A nanobody on the head-tail adaptor protein: reading an interface one edit at a time

Our target is the head-tail adaptor protein, from a family that helps join the head and tail of tailed bacteriophages, and our binder is a nanobody. The structures here are predicted, and the outcomes are computed from them; nothing has been measured, so whether any design truly binds is unknown.

Target sequence: MINAEIGSMDKKIHILQYVDKEDEYGLTHQEKVDVIGHSIWARMEPFRGKEYYEQFKDKVQETIKVTIRYRKGLNTNMLIYYQGVLYEIQTISDVYMAHVKLEIMCRRLQRGAEDED

Starting nanobody sequence: QVQLVESGGGSVQAGGSLRLSCAASGNTSSLDAMGWFRQGPGKEREGVASIMLRIEFVYYTDSVKGRFTISQDNAKNTIYLQMNSLKPEDTAMYFCAGATEPPDDFIAPEAYTYWGRGTQVTVSS

Predicted starting complex, target first:
Amino acid sequence: MINAEIGSMDKKIHILQYVDKEDEYGLTHQEKVDVIGHSIWARMEPFRGKEYYEQFKDKVQETIKVTIRYRKGLNTNMLIYYQGVLYEIQTISDVYMAHVKLEIMCRRLQRGAEDED
Amino acid sequence: QVQLVESGGGSVQAGGSLRLSCAASGNTSSLDAMGWFRQGPGKEREGVASIMLRIEFVYYTDSVKGRFTISQDNAKNTIYLQMNSLKPEDTAMYFCAGATEPPDDFIAPEAYTYWGRGTQVTVSS
Repeated sequence: MINAEIGSMDKKIHILQYVDKEDEYGLTHQEKVDVIGHSIWARMEPFRGKEYYEQFKDKVQETIKVTIRYRKGLNTNMLIYYQGVLYEIQTISDVYMAHVKLEIMCRRLQRGAEDED
Repeated sequence: QVQLVESGGGSVQAGGSLRLSCAASGNTSSLDAMGWFRQGPGKEREGVASIMLRIEFVYYTDSVKGRFTISQDNAKNTIYLQMNSLKPEDTAMYFCAGATEPPDDFIAPEAYTYWGRGTQVTVSS
């Protein structure tokens, strides 16, 4: 069984998070900030569910697997930015707990939910 | 086609403040991002701050974090740069720029298509 990995980390992404800011009138609102401060390399793959996950078909079609080098400090309240699109992080896994790379399952952020805050 | 017009430049003593404005007109709905760039004497144009209009995300170069604030008004056709605690090294011609594609590097000049004529900011010691 010989499977060459075709993909590589050839996509640039940013990892963002919401922070609360107070305006000049004392009202709080959220802004997005770049957690790392610069882009990082990632592999991005559409998640291709099998019939076993057919009940999640619509959600599975929108799910993207993002693979990056291992780093601490990421959580599921953060967002991934790629080419003008935001993705909400669903899960973060340390592959084999080896501290080599993280697999992040994420889904395109829906605009309406962002506006309701 | 988009036109960008900067205003608000001037001279100020170190420690002072200025607020720049950039008004966009024309096909402004084509813009994914707007930003402020500057070019000092003998230096290359560098990014200062940008805003990703569709996701309302702001980005700053390290040298201005905590001192400069980029914002847009509710009309979405004007961005501002509030510059506080100004230093002589902030002296530059400041340019407004607009991008029609989402940038990978939020402050790379190469990602920006439309450019204003610039407004001079001079900070004396």

Residues are numbered sequentially along each chain as shown, not by an antibody scheme.

How does the starting design sit? It uses two loops, CDR2 and CDR3, against target strands that carry Lys12, His14, Leu16, Lys32 and Tyr81, and nearby loops that carry Gly37 and Gln83. In CDR2, the binder's Ile55 packs against the target's Tyr81 and Leu86, and its backbone hydrogen-bonds to Lys32. The binder's Phe57 lies over the target's Leu16, Lys32, Val33 and Asp34, while its Tyr59 packs on Asp34 and hydrogen-bonds to the backbone of Gly37. In CDR3, the backbones of Pro103 and Asp104 bond to the target's Tyr81 and His14, Pro102 rests on Gln83 and Gly84, and Phe106 touches His14 and Tyr81. This is our first parent sequence.

Q: What happens with Phe57 to Tyr in CDR2 and Asp104 to Tyr in CDR3?

A: The variant is predicted to bind worse, so the parent sequence stays. In the parent, Phe57 covers the target's Leu16, Lys32, Val33 and Asp34, and the backbone of Asp104 bonds to His14. The variant has no placement the model trusts, so its new contacts can't be read. Perhaps the bulky ring at 104 crowds the approach to His14, but the two edits can't be separated.

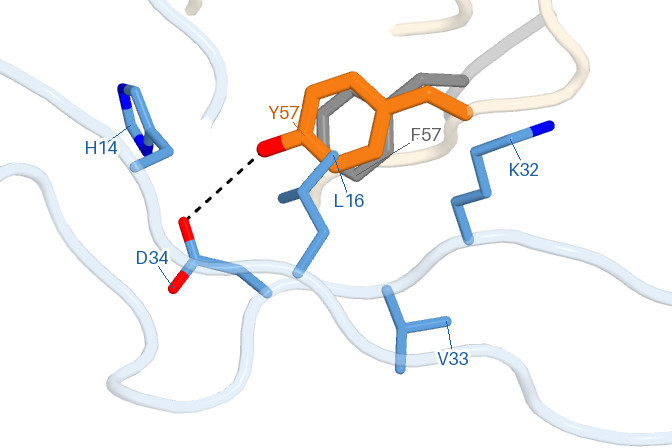
Phe57 to Tyr in the binder (old side chain gray, new one orange), beside the target's His14, Leu16, Lys32, Val33 and Asp34 in blue. In every panel, a dashed line is a polar contact in that particular model; the text goes by what most predictions agree on, which may be fewer bonds.

Q: What if two CDR2 aromatics change together, Phe57 to His and Tyr59 to Ala?

A: This one comes out behind in the prediction, and the parent sequence is kept. The binder loses Phe57, with its broad packing, and Tyr59, which packs on the target's Asp34 and bonds to the backbone of Gly37. Again no reliable placement emerges. Alanine has neither the ring nor the hydroxyl of tyrosine, which probably hurts; how much histidine adds to the problem is unknown.

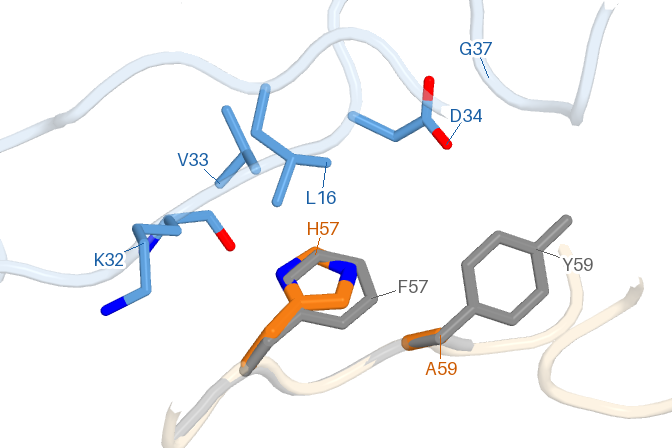
Phe57 to His and Tyr59 to Ala in the binder, near the target's Leu16, Lys32, Val33, Asp34 and Gly37.

Q: Now turn to two neighboring acids in CDR3. What do Asp104 to Thr and Asp105 to Glu do?

A: Predicted affinity is far higher, and both edits carry forward into a new parent sequence. At 104, the backbone bond to the target's His14 survives, and threonine also packs on Lys12. At 105, aspartate had no steady contact, whereas glutamate forms a salt bridge with the target's Lys12 and a hydrogen bond with Ser39. The likely reason is opposite charge: a longer acidic side chain can meet the lysine. The two edits still share the credit.

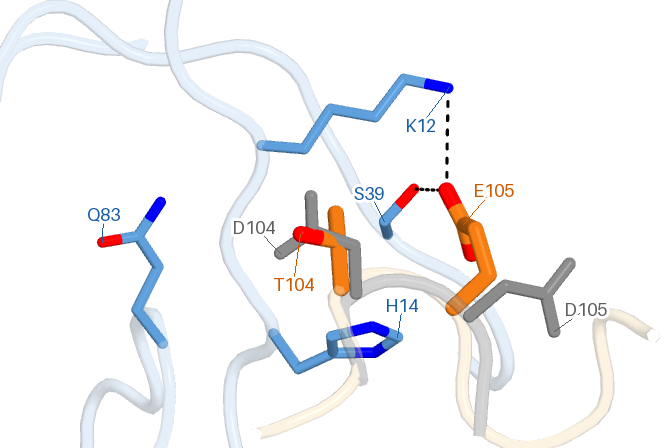
Asp104 to Thr and Asp105 to Glu in the binder, with the target's Lys12, His14, Ser39 and Gln83.

Q: Back in CDR2, what follows from Ile55 to Leu and Phe57 to Gly?

A: The calculation strongly disfavors this variant, and the parent sequence stands. The parent's Ile55 packs on the target's Tyr81 and Leu86 and bonds through its backbone to Lys32; Phe57 packs on Leu16, Lys32 and Val33. No dependable placement remains after the edits. Glycine has no side chain to fill the space of a phenylalanine, a plausible cause, though leucine's part stays hidden.

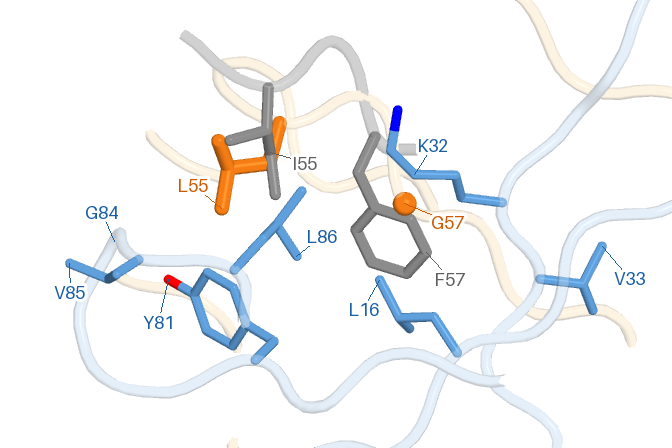
Ile55 to Leu and Phe57 to Gly in the binder, near the target's Leu16, Lys32, Val33, Tyr81, Gly84, Val85 and Leu86.

Q: Consider a gentler change at 55, Ile55 to Val, paired with Ala111 to Asp toward the end of CDR3. What then?

A: The pair is predicted to impair binding, and the parent sequence is unchanged. Valine still packs on the target's Tyr81 and Leu86, but the backbone bond from 55 to Lys32 is gone, and so is the one from the binder's Pro103 to Tyr81. Position 111 has no steady target contact before or after. The two lost hydrogen bonds may account for the drop, whichever edit causes them.

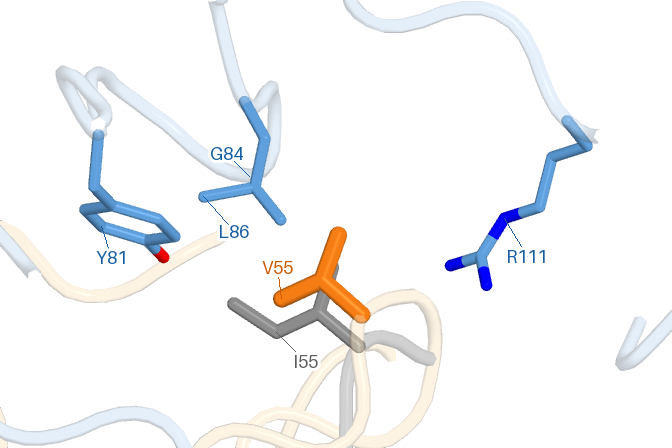
Ile55 to Val in the binder, beside the target's Tyr81, Gly84, Leu86 and Arg111.

Q: What if both greasy CDR2 positions become acidic, Ile55 to Glu and Phe57 to Glu?

A: The prediction puts this variant far behind, so the parent sequence continues. Ile55 had been packing on the target's Tyr81 and Leu86, and Phe57 on Leu16, Lys32 and Val33. With two glutamates, the model finds no placement it trusts. Charged side chains are a poor match for leucines, which likely outweighs any attraction to Lys32.

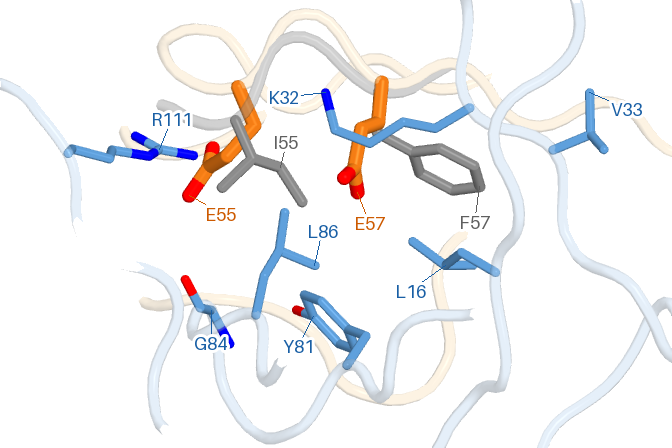
Ile55 to Glu and Phe57 to Glu in the binder, laid onto the earlier design's pose, near the target's Leu16, Lys32, Val33, Tyr81, Gly84, Leu86 and Arg111.

Q: What do Arg54 to Pro and Tyr59 to His do, both in CDR2?

A: Predicted affinity is much lower, and neither edit is kept. Position 54 has no steady target contact in either version. At 59, tyrosine packs on the target's Asp34 and bonds to the backbone of Gly37; histidine only grazes these two residues. The smaller ring, lacking tyrosine's hydroxyl, seems unable to hold both. Proline's share is not yet clear.

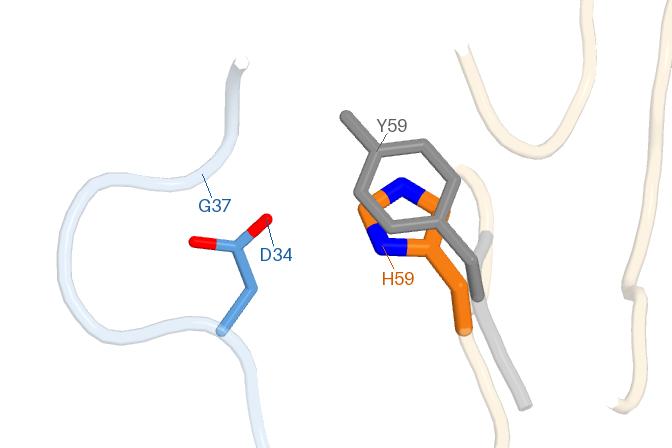
Tyr59 to His in the binder, with the target's Asp34 and Gly37.

Q: Suppose one greasy side chain replaces another at 57, Phe57 to Leu, while CDR3 takes Pro103 to Phe?

A: This variant, too, is predicted to bind worse than the parent sequence, which remains in place. Yet leucine keeps the target's Leu16, Lys32 and Val33 and adds Tyr81, and Phe103 keeps its backbone bond to Tyr81. Elsewhere, the binder's Met52 gains packing on Tyr81, and Glu56 and Val58 gain backbone bonds with Lys32. Tyr59 loses its packing on Asp34. The contacts don't really explain this result.

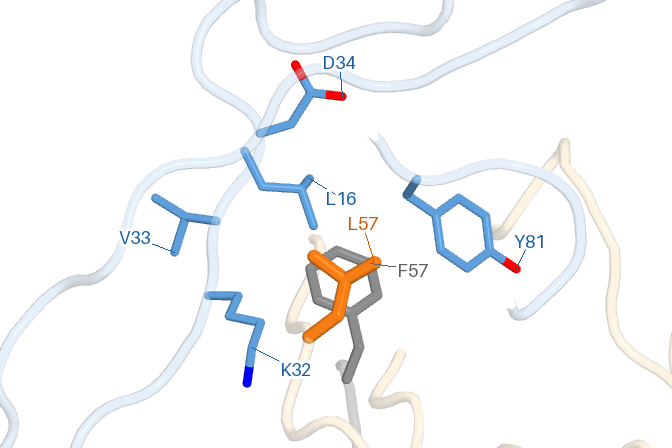
Phe57 to Leu in the binder, beside the target's Leu16, Lys32, Val33, Asp34 and Tyr81.

Q: Take histidine at 59 again, with a different partner: Arg54 to Tyr and Tyr59 to His. Does the partner matter?

A: The variant comes out behind, and the parent sequence holds. Tyr54 makes only a faint contact with the target's Arg111, while His59 again loses the firm hold on Asp34 and Gly37. The shortfall is plain here but large with proline at 54. Since both variants start from the same parent, tyrosine looks the less harmful partner, perhaps because proline stiffens the loop.

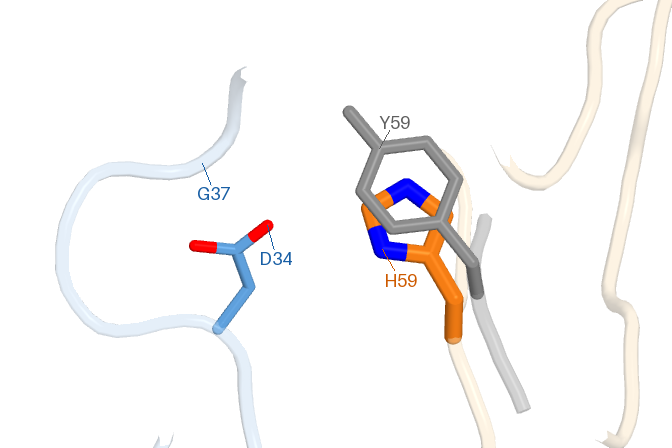
Tyr59 to His in the binder, near the target's Asp34 and Gly37.

Q: What comes of Glu56 to Asp in CDR2 with Phe106 to Pro in CDR3?

A: Together they are predicted to improve binding, and both enter the new parent sequence. The whole pose shifts. Asp56 now shares a backbone bond with the target's Lys32, where Glu56 had no steady contact. Pro106 keeps His14 but gives up Tyr81. Elsewhere, the binder's Arg19 gains a salt bridge with the target's Glu24, Met52 packs on Tyr81, and Phe57 trades Val33 for His14. A less bulky residue at 106 may let the binder resettle, but the edits can't be ranked.

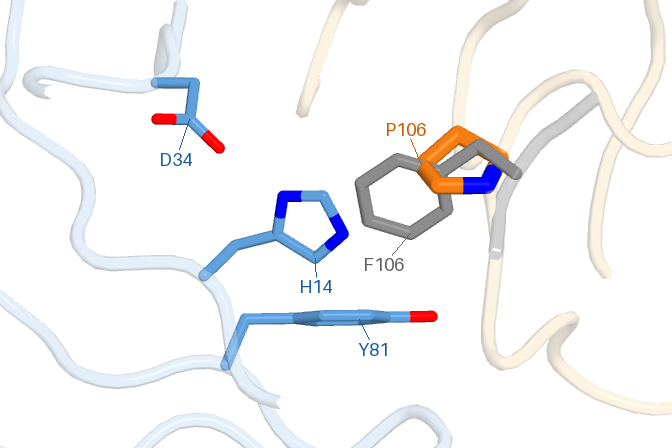
Phe106 to Pro in the binder, with the target's His14, Asp34 and Tyr81.

Q: Here is a single edit in CDR3: Pro103 to Ile. What does it change?

A: The calculation favors it, and Ile103 joins the parent sequence. After the pose shift, Pro103 had only a loose touch on the target's Tyr81; the backbone of Ile103 hydrogen-bonds to it. In exchange, the binder's Met52 lets go of Tyr81 and Pro102 of Gly84. With no other edit present, the gain belongs to isoleucine, and the restored bond probably outweighs the lost packing.

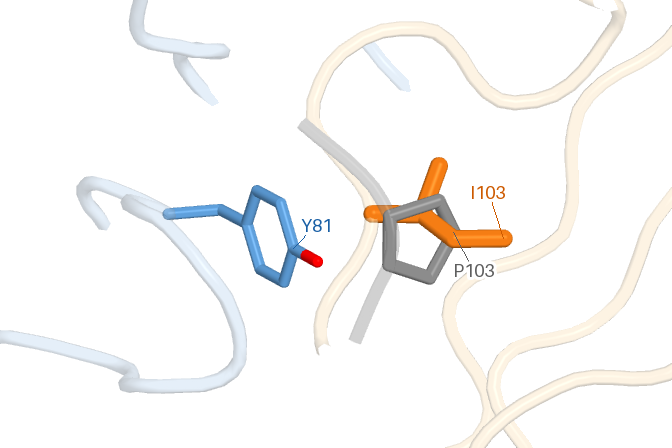
Pro103 to Ile in the binder, beside the target's Tyr81.

Q: What about two neighbors in CDR2, Asp56 to Ser and Phe57 to Tyr?

A: Predicted affinity is about the same, so the parent sequence stays as it is. Ser56 keeps the backbone bond with the target's Lys32. Tyr57 retains the packing on His14, Leu16, Lys32 and Tyr81, and adds packing on Asp34 plus hydrogen bonds to His14 and Asp34. Those extra bonds bring no computed gain; perhaps the ring's packing, which both residues share, matters more.

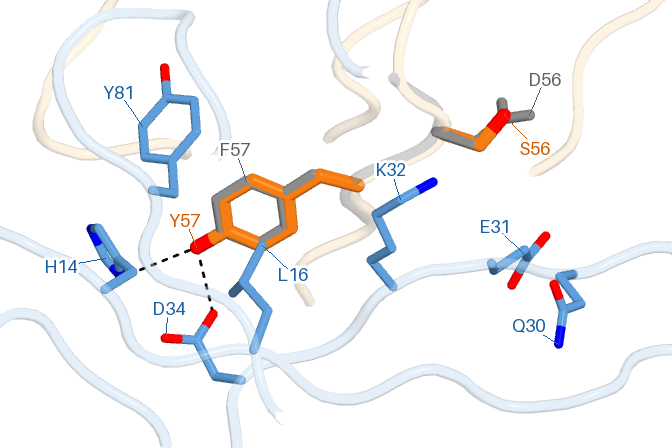
Asp56 to Ser and Phe57 to Tyr in the binder, near the target's His14, Leu16, Gln30, Glu31, Lys32, Asp34 and Tyr81.

Q: Could a flexible side chain serve at 57? Try Phe57 to Met, with Thr104 to Asn in CDR3.

A: This pair is disfavored, and the parent sequence is retained. Met57 keeps the target's His14, Leu16 and Tyr81 but loses Lys32. Asn104 gives up threonine's packing on Lys12, yet keeps the backbone bond to His14, bonds to the backbones of Lys12 and Gln83, and packs on Gln83. Pro102 also regains Gly84. Losing the aromatic ring may cost more than these contacts return, though the edits came together.

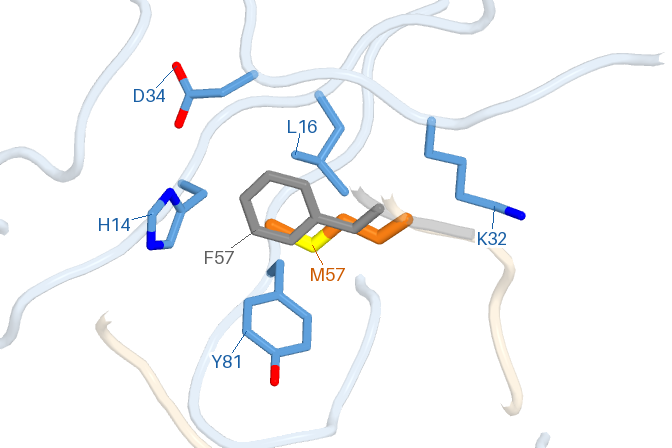
Phe57 to Met in the binder, with the target's His14, Leu16, Lys32, Asp34 and Tyr81.

Q: What if a small CDR2 side chain grows large, Val58 to Tyr?

A: The prediction barely distinguishes this variant from the parent sequence, which therefore stays. Both residues pack on the target's Glu31 and share a backbone bond with Lys32. The binder's Phe57 loses its packing on Lys32. The position seems tolerant of size, perhaps because the backbone does much of its work.

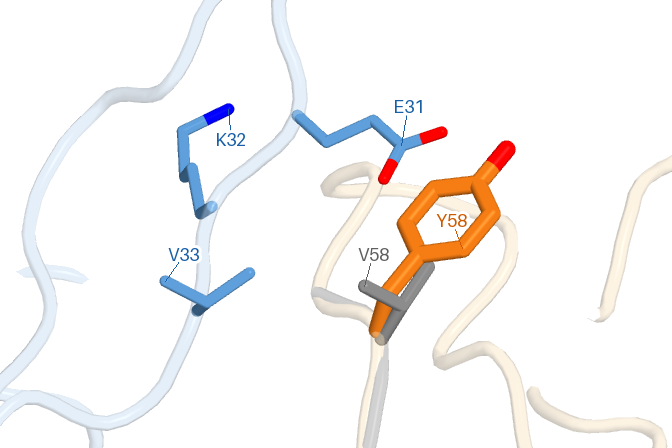
Val58 to Tyr in the binder, beside the target's Glu31, Lys32 and Val33.

Q: And if an acid stands alone at the central CDR2 position, Phe57 to Glu?

A: It is predicted to bind far worse, and the parent sequence is kept. Phe57 packs on the target's His14, Leu16, Lys32 and Tyr81; with glutamate, no trustworthy placement is found. This time the loss belongs to a single edit. A charged side chain suits Leu16 and Tyr81 poorly, and the nearby Lys32 evidently doesn't make up for it in the calculation.

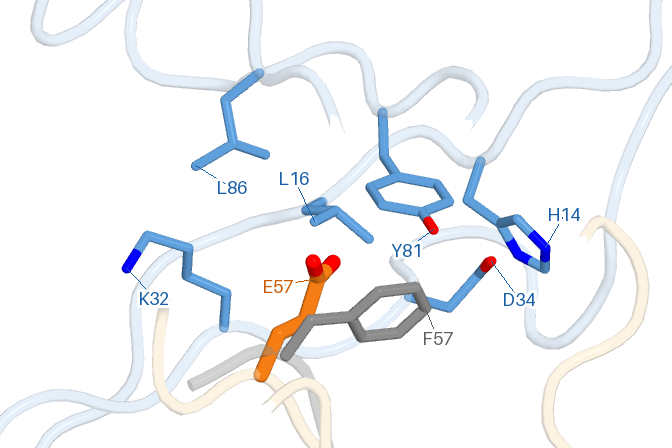
Phe57 to Glu in the binder, laid onto the earlier design's pose, near the target's His14, Leu16, Lys32, Asp34, Tyr81 and Leu86.

The best design overall is thus the parent sequence carrying Asp56, Ile103, Thr104, Glu105 and Pro106. It is predicted to bind far better than the starting design, with a confidently modelled interface.

Final nanobody sequence: QVQLVESGGGSVQAGGSLRLSCAASGNTSSLDAMGWFRQGPGKEREGVASIMLRIDFVYYTDSVKGRFTISQDNAKNTIYLQMNSLKPEDTAMYFCAGATEPITEPIAPEAYTYWGRGTQVTVSS

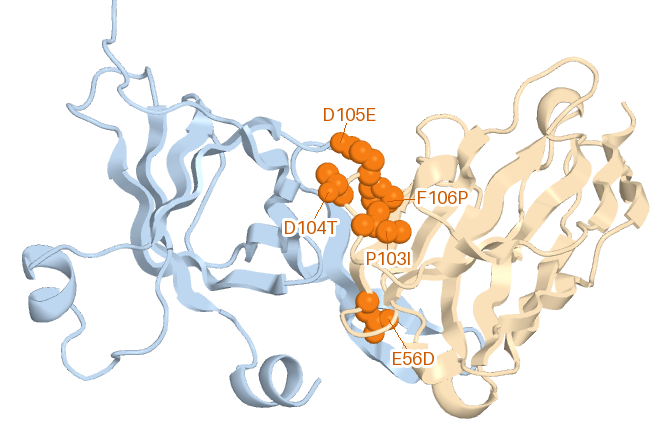
The whole final complex, with the target pale blue, the binder pale orange, and the side chains that differ from the start shown as orange spheres.

So what does this target want from a binder? The predictions favor a greasy, aromatic center in CDR2. At 57, phenylalanine lies over the target's His14, Leu16, Lys32 and Tyr81. Tyrosine matches it in one pairing and falls behind in another; glutamate alone is heavily disfavored, and glycine, histidine, leucine and methionine all trail in combinations. Beside it, isoleucine at 55 suits Tyr81 and Leu86, and every replacement tried there trails, though always with a second edit. Tyrosine at 59 serves Asp34 and Gly37; alanine and histidine do worse in company.

Positions 56 and 58 contribute backbone bonds to the target's Lys32, and their side chains look more negotiable: serine at 56, tested with Tyr57, and tyrosine at 58 change little.

In CDR3, the predictions favor glutamate at 105 to meet the target's Lys12 and Ser39, with a small threonine at 104 beside it, a pair tested only together. Isoleucine at 103 earns its place by itself. Proline at 106 arrives with Asp56, so its own value is uncertain.

What should a designer avoid? Above all, an acid at 57; with less certainty, trimming the aromatics at 57 and 59, or placing proline at 54. And count contacts with caution: some variants gain several and still come out no better.